A phenylalanine on one of the target's helices stands at the center of this site, with small alanines and a leucine beside it, loops to one side and charged residues farther along the helix. The target is an OmpA-like domain-containing protein from Acetobacteraceae, and its sequence may represent a single domain. The binder is an 85-residue helical miniprotein. All structures and outcomes here are model predictions, and none comes from an experiment.

Target sequence: MLRRSALAAPLSLLALAACRSPGGEARARQQRPLPVVFFTDDSAAMGPEARAVIAEAAESARARPGVPVAVRGFTAPEGNPSPGFSRALSEARARNVADALAAGGVQRDRIRIQPRGNVPFEMMPVESRRVEIHVGG

Starting binder sequence: MSLDEIIELMKEMNKKHPNSFLDIYKVYQRQDESLKGLSVEEKYVRIFIEANGIPELSEEEIDELVERAKEEVFTDELIEELEKD

Backbone model:
């Protein structure tokens, strides 16, 4: 049992992501996961992890000048006072991300704000508390 | 929607969603030129109406709502938060 150490495989995947990442260039050219910024409940505020995701997305957008950048905001269906409020929160999240993209050198006329309000989640509400950054639509 | 119902919705929002509405307020006041020069109380009310999709209110109704919100909704602490940034 202990010699099979299944835990080691998950740990080495995590360590690969943290410590031994190849150059960002290789990752950018082969396939890039969709940049996603997550939020806590009752918030459109961004912390350092969110800003790091946005900085990387801004670099990707600058590498492809002229393509549109769609910024889609979402909320979890978890007791917001109205559908309008859900849309407004998703918009505030998206605009905060868009402002950070612009600060990272993405021209504002390339950025499209797409508030989507409530979307369902499968396991946890945090899945829906997000902004997706779509470089190239 | 009556002014009484709007006031109660404001109170419920401040109880359940205080931080997300402050974040919405900051974003909306930054992007809406029509709000420049208004008091924080009037900005709060107008942004609240917009964010919740409340149907058109007359300017007289908005003025009454602001005065009622000053008495029933705003605390010194809330006003200080709205004045930050």
């Amino acid at each position: 049992m202990l010699r099979r150490s299944a835990l080691a495989a998950p740990l080495s995947l995590l360590a690969l992501a943290a410590c031994r990442s190849p150059g960002g260039e290789a990752r950018a050219r082969q396939q890039r996961p969709l940049p996603v910024v997550f939020f806590t409940d009752d918030s459109a505020a961004m912390g350092p992890e969110a800003r790091a995701v946005i900085a990387e997305a801004a670099e990707s957008a600058r590498a492809r000048p002229g393509v549109p950048v769609a910024v889609r905001g979402f909320t979890a269906p978890e007791g917001n006072p109205s559908p309008g409020f859900s849309r407004a929160l998703s918009e505030a999240r998206a605009r905060n991300v868009a402002d950070a993209l612009a600060a990272g050198g993405v021209q504002r006329d390339r950025i499209r704000i797409q508030p989507r309000g409530n979307v369902p989640f499968e396991m946890m509400p945090v899945e829906s508390r997000r902004v997706e950054i779509h470089v190239g639509g | 929607m009556s002014l009484d119902e709007i006031i109660e919705l404001m109170k419920e929002m401040n109880k359940k969603h205080p931080n997300s509405f402050l974040d919405i307020y900051k974003v909306y006041q930054r992007q809406d030129e029509s709000l420049k020069g208004l008091s924080v109380e009037e900005k709060y009310v107008r942004i609240f109406i917009e964010a919740n999709g409340i149907p058109e209110l007359s300017e007289e109704e908005i003025d009454e709502l602001v005065e009622r919100a000053k008495e029933e909704v705003f605390t010194d602490e809330l006003i200080e938060e709205l004045e930050k940034d």

Each mutant is made from the working design, the best so far, and compared with it. All mutations are in the binder.

## D23V

Asp23, on the binder's second helix, rests against target Ala44 and hydrogen bonds to its backbone. The valine mutant scores far below the working design, and the model cannot place it reliably on the target. Valine has no polar group to offer the loop backbone, which may explain the loss.

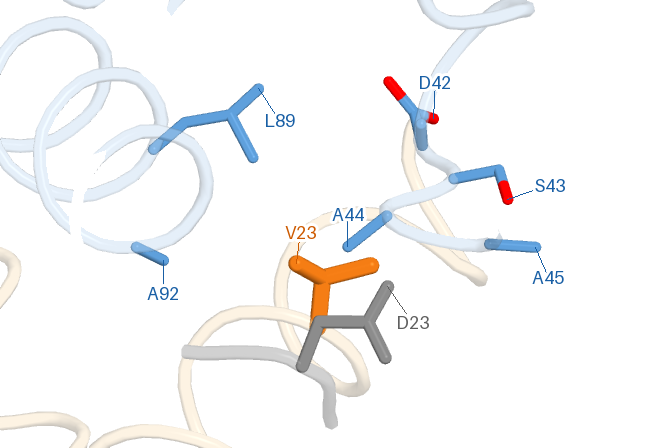
D23V near target Asp42, Ser43, Ala44 and Ala45, with the old side chain gray, the new one orange and target residues blue. Dashes in these pictures mark polar contacts in a single prediction; the text counts only contacts that most of the models share.

## H17S/R30G

Binder His17, in a loop, hydrogen bonds to the backbone of target Gly79 and lies against Pro81 and Phe85. Binder Arg30 hydrogen bonds to target Asn96 and forms a salt bridge with Asp99. Together the mutations are expected to reduce affinity.

Ser17 keeps the Gly79 bond and the Phe85 contact but loses Pro81, while Gly30 makes no lasting contact. Binder Ser20 gains a bond to the target's Ser43 backbone. The missing salt bridge is a plausible cost, though this pair cannot separate the two mutations.

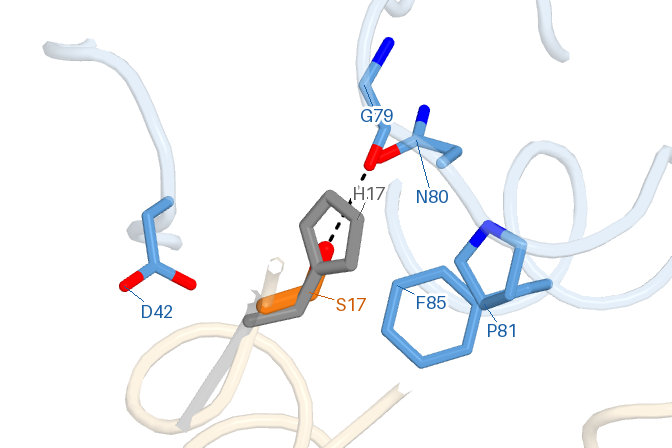
H17S with target Gly79, Asn80, Pro81 and Phe85.

## G53E

Gly53, in the loop after the binder's third helix, has no stable contact with the target. The glutamate mutant outperforms the working design in silico and takes its place.

Glu53 lies against target Gly84 and forms a salt bridge with Arg87, and the bond from binder Ser20 to the Ser43 backbone appears here too. The gain probably comes from pairing an acid with a positive charge the binder had left unused.

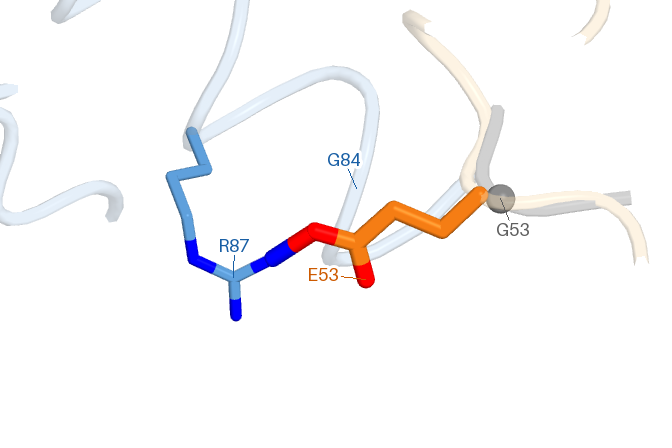
G53E with target Gly84 and Arg87.

## H17S/N19V

Binder His17 contacts target Gly79, Pro81 and Phe85, while Asn19 sits against target Asp42 and hydrogen bonds to it through both backbone and side chain. This mutant scores about level with the working design and is not carried forward.

Ser17 retains only Phe85. Val19 still touches Asp42 and keeps the backbone bond. Unless the mutations offset each other, neither original side chain seems essential, which points toward R30G as the costly part of H17S/R30G.

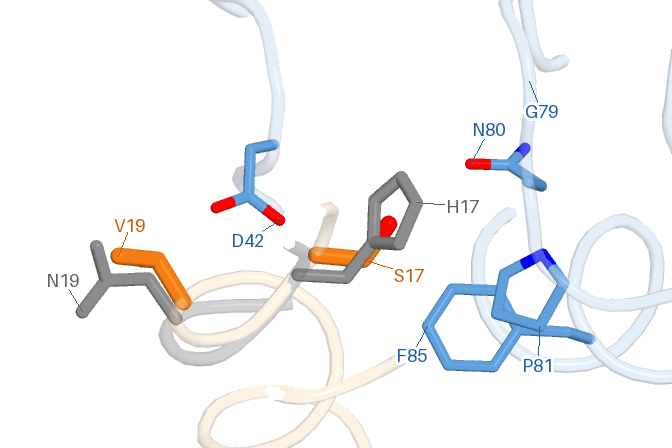
H17S/N19V with target Asp42, Gly79, Pro81 and Phe85.

## M13I/S20A

Met13, on the binder's first helix, leans on target Pro81 and Phe85. Binder Ser20 touches Asp42, Phe85 and Leu89, and hydrogen bonds to Asp42 and the Ser43 backbone. The predicted effect is positive, and both mutations join the working design.

Ile13 has the same partners as methionine. Ala20 gives up the hydroxyl's bonds but keeps its packing and the backbone-to-backbone bond with Asp42. A methyl group may suit the nonpolar surroundings of Phe85 and Leu89, and isoleucine may pack more rigidly, but neither mutation can be credited alone.

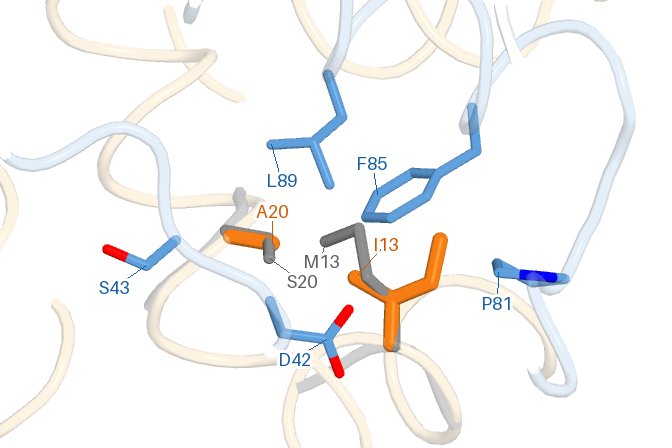
M13I/S20A with target Asp42, Ser43, Pro81, Phe85 and Leu89.

## R30I

Binder Arg30 reaches target Asn96 with a hydrogen bond and Asp99 with a salt bridge. With isoleucine here, the mutant underperforms in silico. Ile30, like Gly30 before it, has no lasting hold on the target. Both results suggest that this polar patch calls for a long, positively charged side chain.

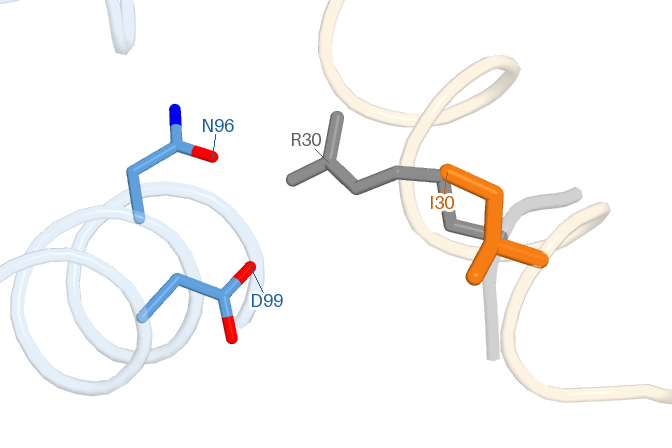
R30I with target Asn96 and Asp99.

## Q31A

Gln31, on the binder's second helix, lies along target Arg95 and hydrogen bonds to it. Alanine leaves predicted affinity essentially unchanged, and the working design keeps glutamine. Ala31 only grazes Arg95. The original bond apparently adds little, perhaps because water satisfies these polar groups about as well.

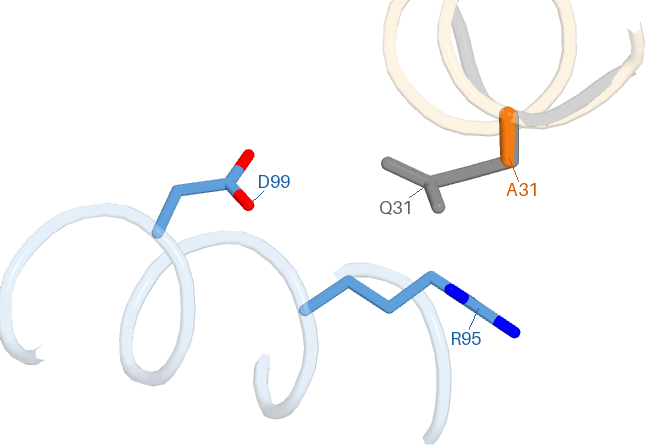
Q31A with target Arg95 and Asp99.

## V27K

Binder Val27 sits against Ala92 and Arg95 on the target helix. Lysine is expected to reduce affinity sharply.

Lys27 keeps those partners and adds a hydrogen bond to Asn96 and a salt bridge with Asp99. However, binder Tyr28 loses its hold on target Glu91, and Arg30 loses its bond to Asn96. The lysine probably competes with Arg30 and unsettles the fit between the helices, so new polar contacts need not mean a better design.

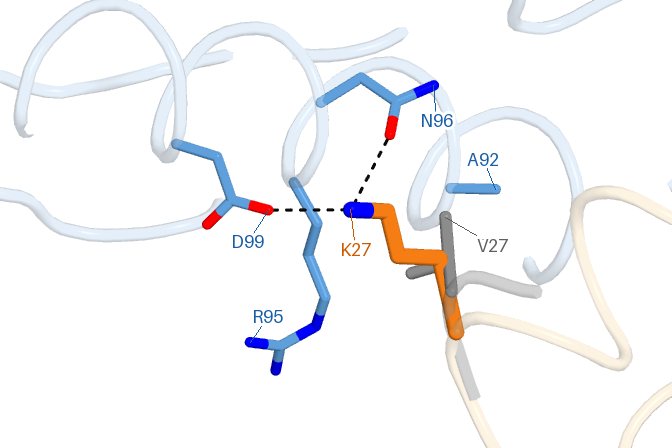
V27K with target Ala92, Arg95, Asn96 and Asp99.

## I24K

Binder Ile24 nestles among target Phe85, Ala88 and Leu89. The lysine mutant scores far below the working design, and no dependable binding mode emerges. The likely problem is a charge buried in a nonpolar patch with nothing to pair with.

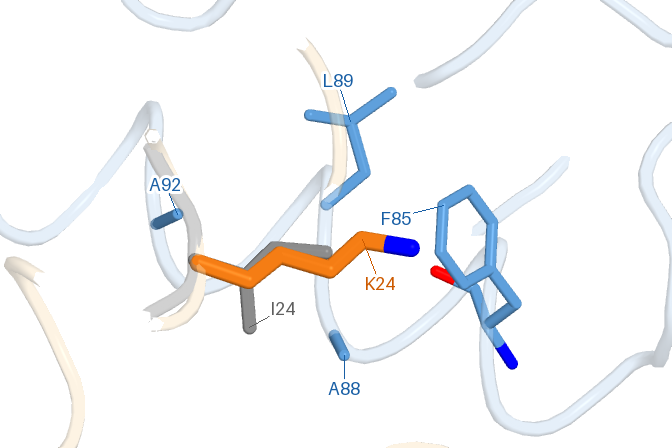
I24K, overlaid on the earlier design's pose, with target Phe85, Ala88, Leu89 and Ala92.

## A20R/V27I

Binder Ala20 fits against target Asp42, Phe85 and Leu89, its backbone bonded to that of Asp42. Binder Val27 touches Ala92 and Arg95. The predicted effect is strongly negative, and the binder's placement becomes uncertain.

Arginine is probably too large for the space alanine fills, even with an acid nearby. Isoleucine is the milder change, but its share is unknown.

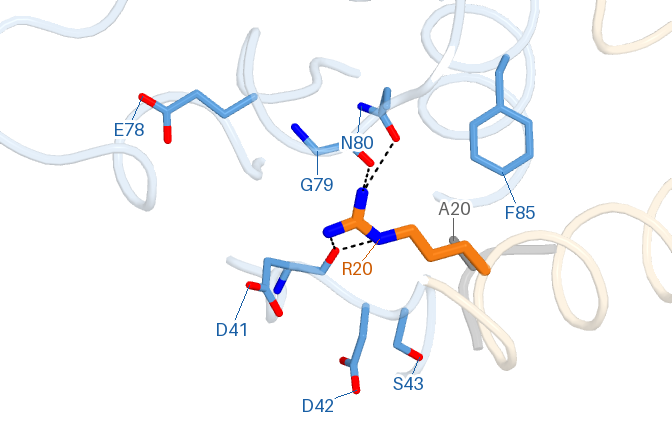
A20R with target Asp41, Asp42, Ser43, Glu78, Gly79, Asn80 and Phe85.

## I24E

Glutamate replaces binder Ile24 and its nonpolar contacts with target Phe85, Ala88 and Leu89. The mutant underperforms by a wide margin in silico, with no trustworthy model of the complex. Since lysine fares similarly, the patch appears to disfavor charge of either sign.

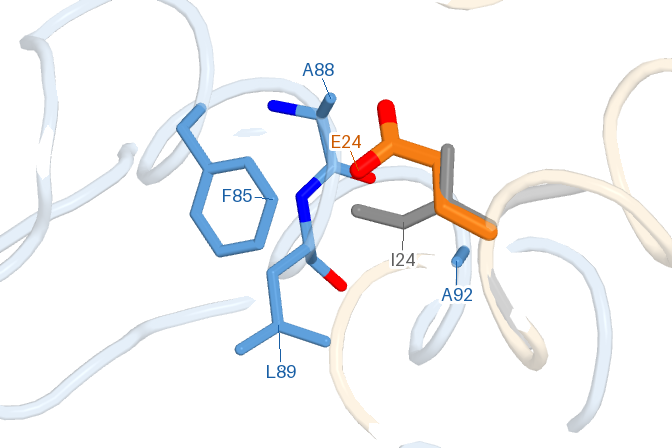
I24E, overlaid on the earlier design's pose, with target Phe85, Ala88, Leu89 and Ala92.

## A51L

Ala51, on the binder's third helix, forms a backbone-to-backbone hydrogen bond with target Phe85. Leucine brings a large drop in predicted affinity.

Leu51 touches Ala88, and its backbone bonds to Ser82 instead of Phe85. Binder His17 gains packing against Gly79, but Ile13 loses Phe85, Arg30 loses its Asn96 bond and Asn52 loses its Ser82 bond. Such scattered changes suggest that the extra bulk shifts the whole binder.

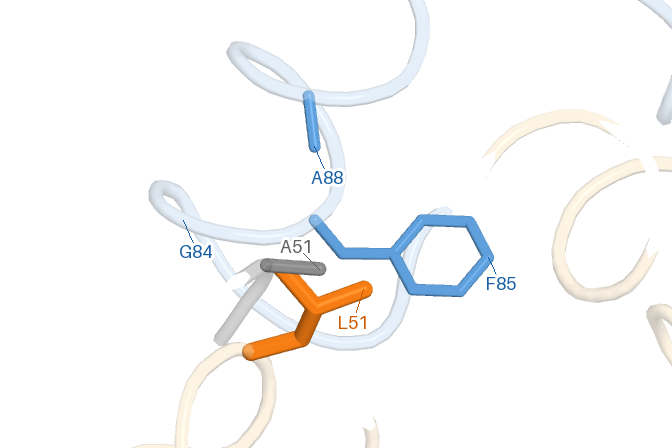
A51L with target Gly84, Phe85 and Ala88.

## A20K/D23E

Binder Ala20 meets target Asp42, Phe85 and Leu89, and Asp23 bonds to the Ala44 backbone. Lengthening both gives a mutant that scores far below the working design and has no well-defined position on the target.

Lysine may crowd position 20 as arginine seems to, and glutamate may overshoot the loop backbone. Either or both could be responsible.

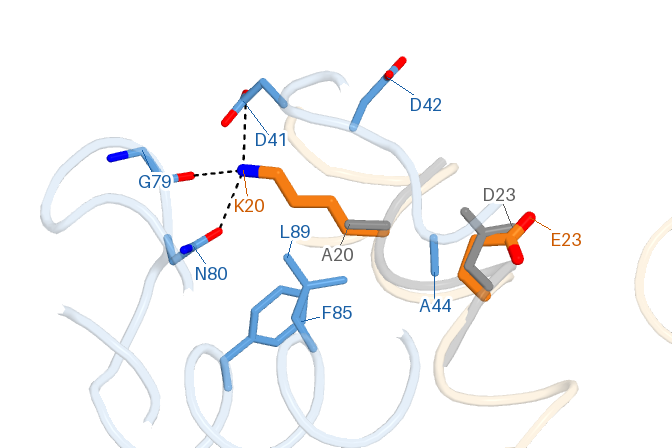
A20K/D23E with target Asp41, Asp42, Ala44, Phe85 and Leu89.

## I24L

Leucine, an isomer of isoleucine, takes over binder position 24, where the side chain touches target Phe85, Ala88 and Leu89. The predicted effect is large and negative.

Leu24 contacts Ala88 and Ala92, leaving Phe85 and Leu89. Binder Tyr28 no longer packs against Ala88 or Glu91, although Asp23 gains a bond to the Ala45 backbone. Taken with the charged mutants, this suggests the position needs isoleucine's shape as well as its hydrophobicity.

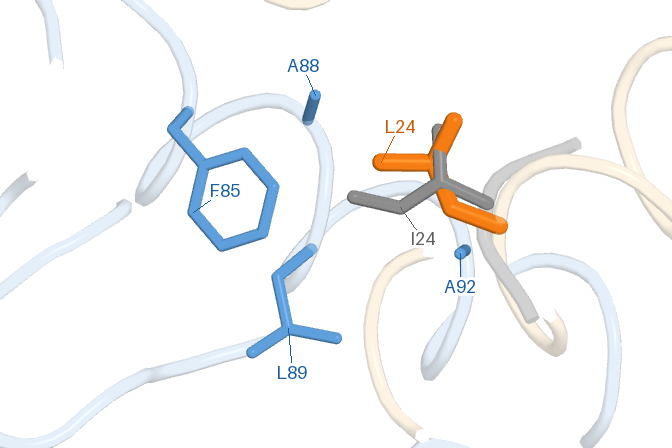
I24L with target Phe85, Ala88, Leu89 and Ala92.

## D23K

This mutation reverses the charge of binder Asp23, the partner of the target's Ala44 backbone. Expected affinity falls steeply, and the model settles on no convincing arrangement. Lysine, like valine, cannot accept a hydrogen bond from a backbone amide, and it also brings no evident benefit from the nearby target acids.

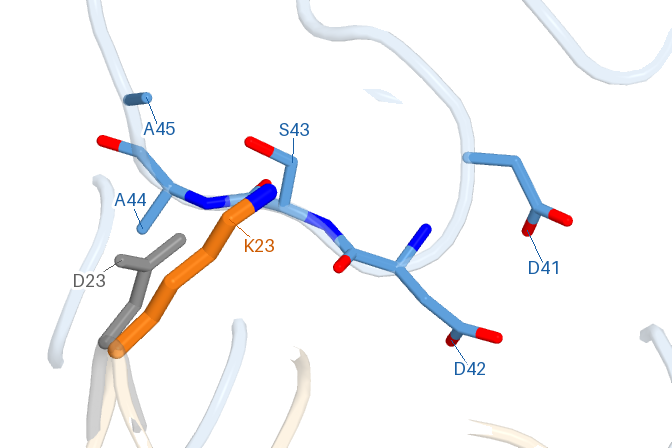
D23K, overlaid on the earlier design's pose, with target Asp41, Asp42, Ser43 and Ala44.

## D23F/Q31F

Binder Asp23 touches and bonds to target Ala44, as Gln31 does with Arg95. With phenylalanine at both positions, the mutant underperforms heavily in silico.

Phe23 spreads over Ser43, Ala44 and Ala45, and Phe31 lies on Arg95, but both hydrogen bonds are gone. The earlier single mutants make position 23 the likelier cause, although a bulky ring at 31 is not tested alone.

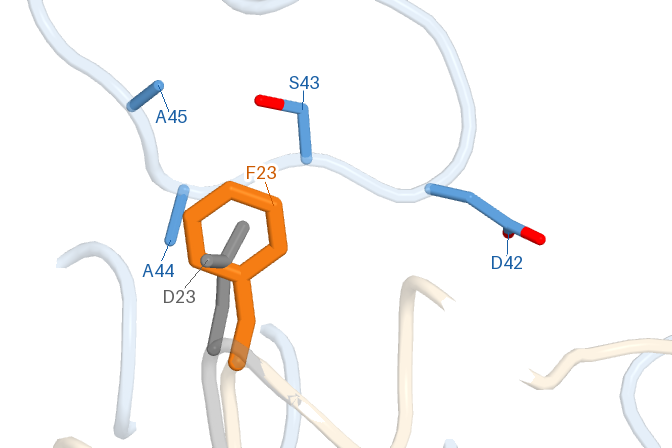
D23F with target Asp42, Ser43, Ala44 and Ala45.

## N52V

Asn52, on the binder's third helix, hydrogen bonds to target Ser82. The valine mutant scores below the working design. Val52 only brushes Ser82, Gly84 and Phe85, so it seems to give up a polar bond without gaining useful packing.

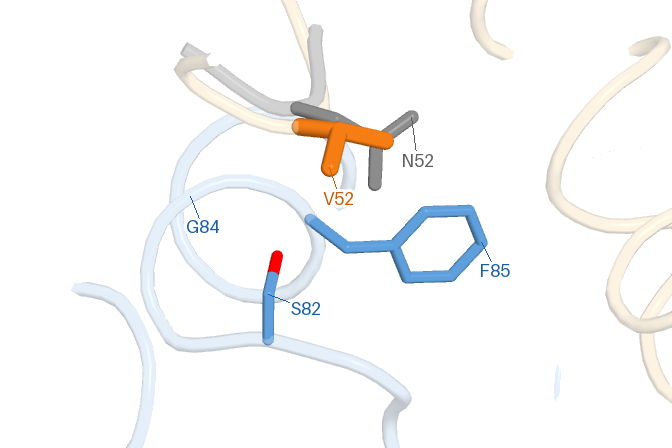
N52V with target Ser82, Gly84 and Phe85.

## F48L

Phe48, also on the binder's third helix, has no persistent target contact. Leucine is expected to enhance affinity, and the mutant becomes the working design.

Leu48 stays clear of the target too, but binder Leu9 now rests on target Pro81. Repacking within the binder may bring the first helix closer, though the contacts alone do not explain the gain.

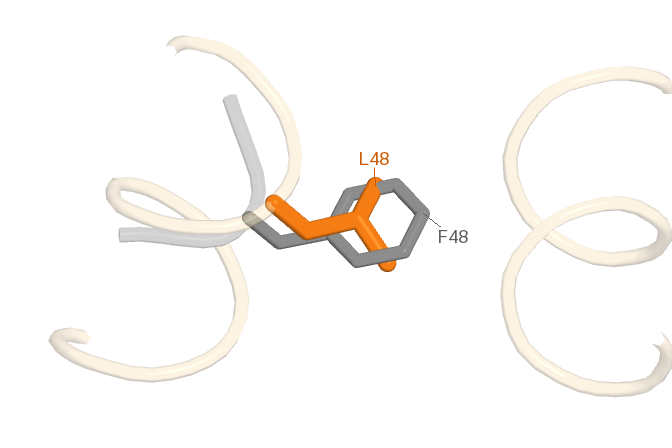
F48L, with no target residue close enough to be drawn.

## What the predictions favor

The best design overall carries M13I/S20A/F48L/G53E. It scores far above the starting binder, and its interface is modelled with confidence.

Final binder sequence: MSLDEIIELMKEINKKHPNAFLDIYKVYQRQDESLKGLSVEEKYVRILIEANEIPELSEEEIDELVERAKEEVFTDELIEELEKD

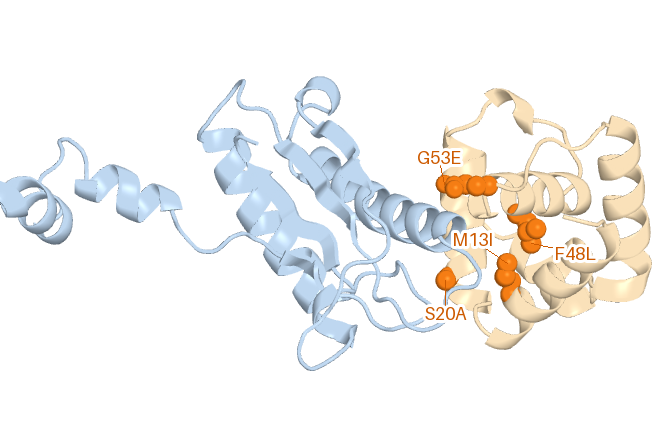
The final complex, with the target pale blue, the binder pale orange and side chains that differ from the start as orange spheres.

The predictions favor a close nonpolar fit around target Phe85, built from binder Ile13, Ala20, Phe21 and Ile24, with Leu9 on the neighboring Pro81. Position 24 prefers isoleucine even to leucine. Small residues appear to suit positions 20 and 51, where the binder's backbone bonds directly to the target, and compact Val27 suits the surface at Ala92. Leucine is favored over phenylalanine at 48, away from the target.

Around this center, the favored polar contacts run from binder Asp23 to the Ala44 backbone, Arg30 to Asp99, Asn52 to Ser82 and Glu53 to Arg87. Positions 17, 19 and 31 look more tolerant. The changes to avoid are charge at 24, lysine at 27, bulk at 20 or 51, and loss of the aspartate at 23, the arginine at 30 or the asparagine at 52.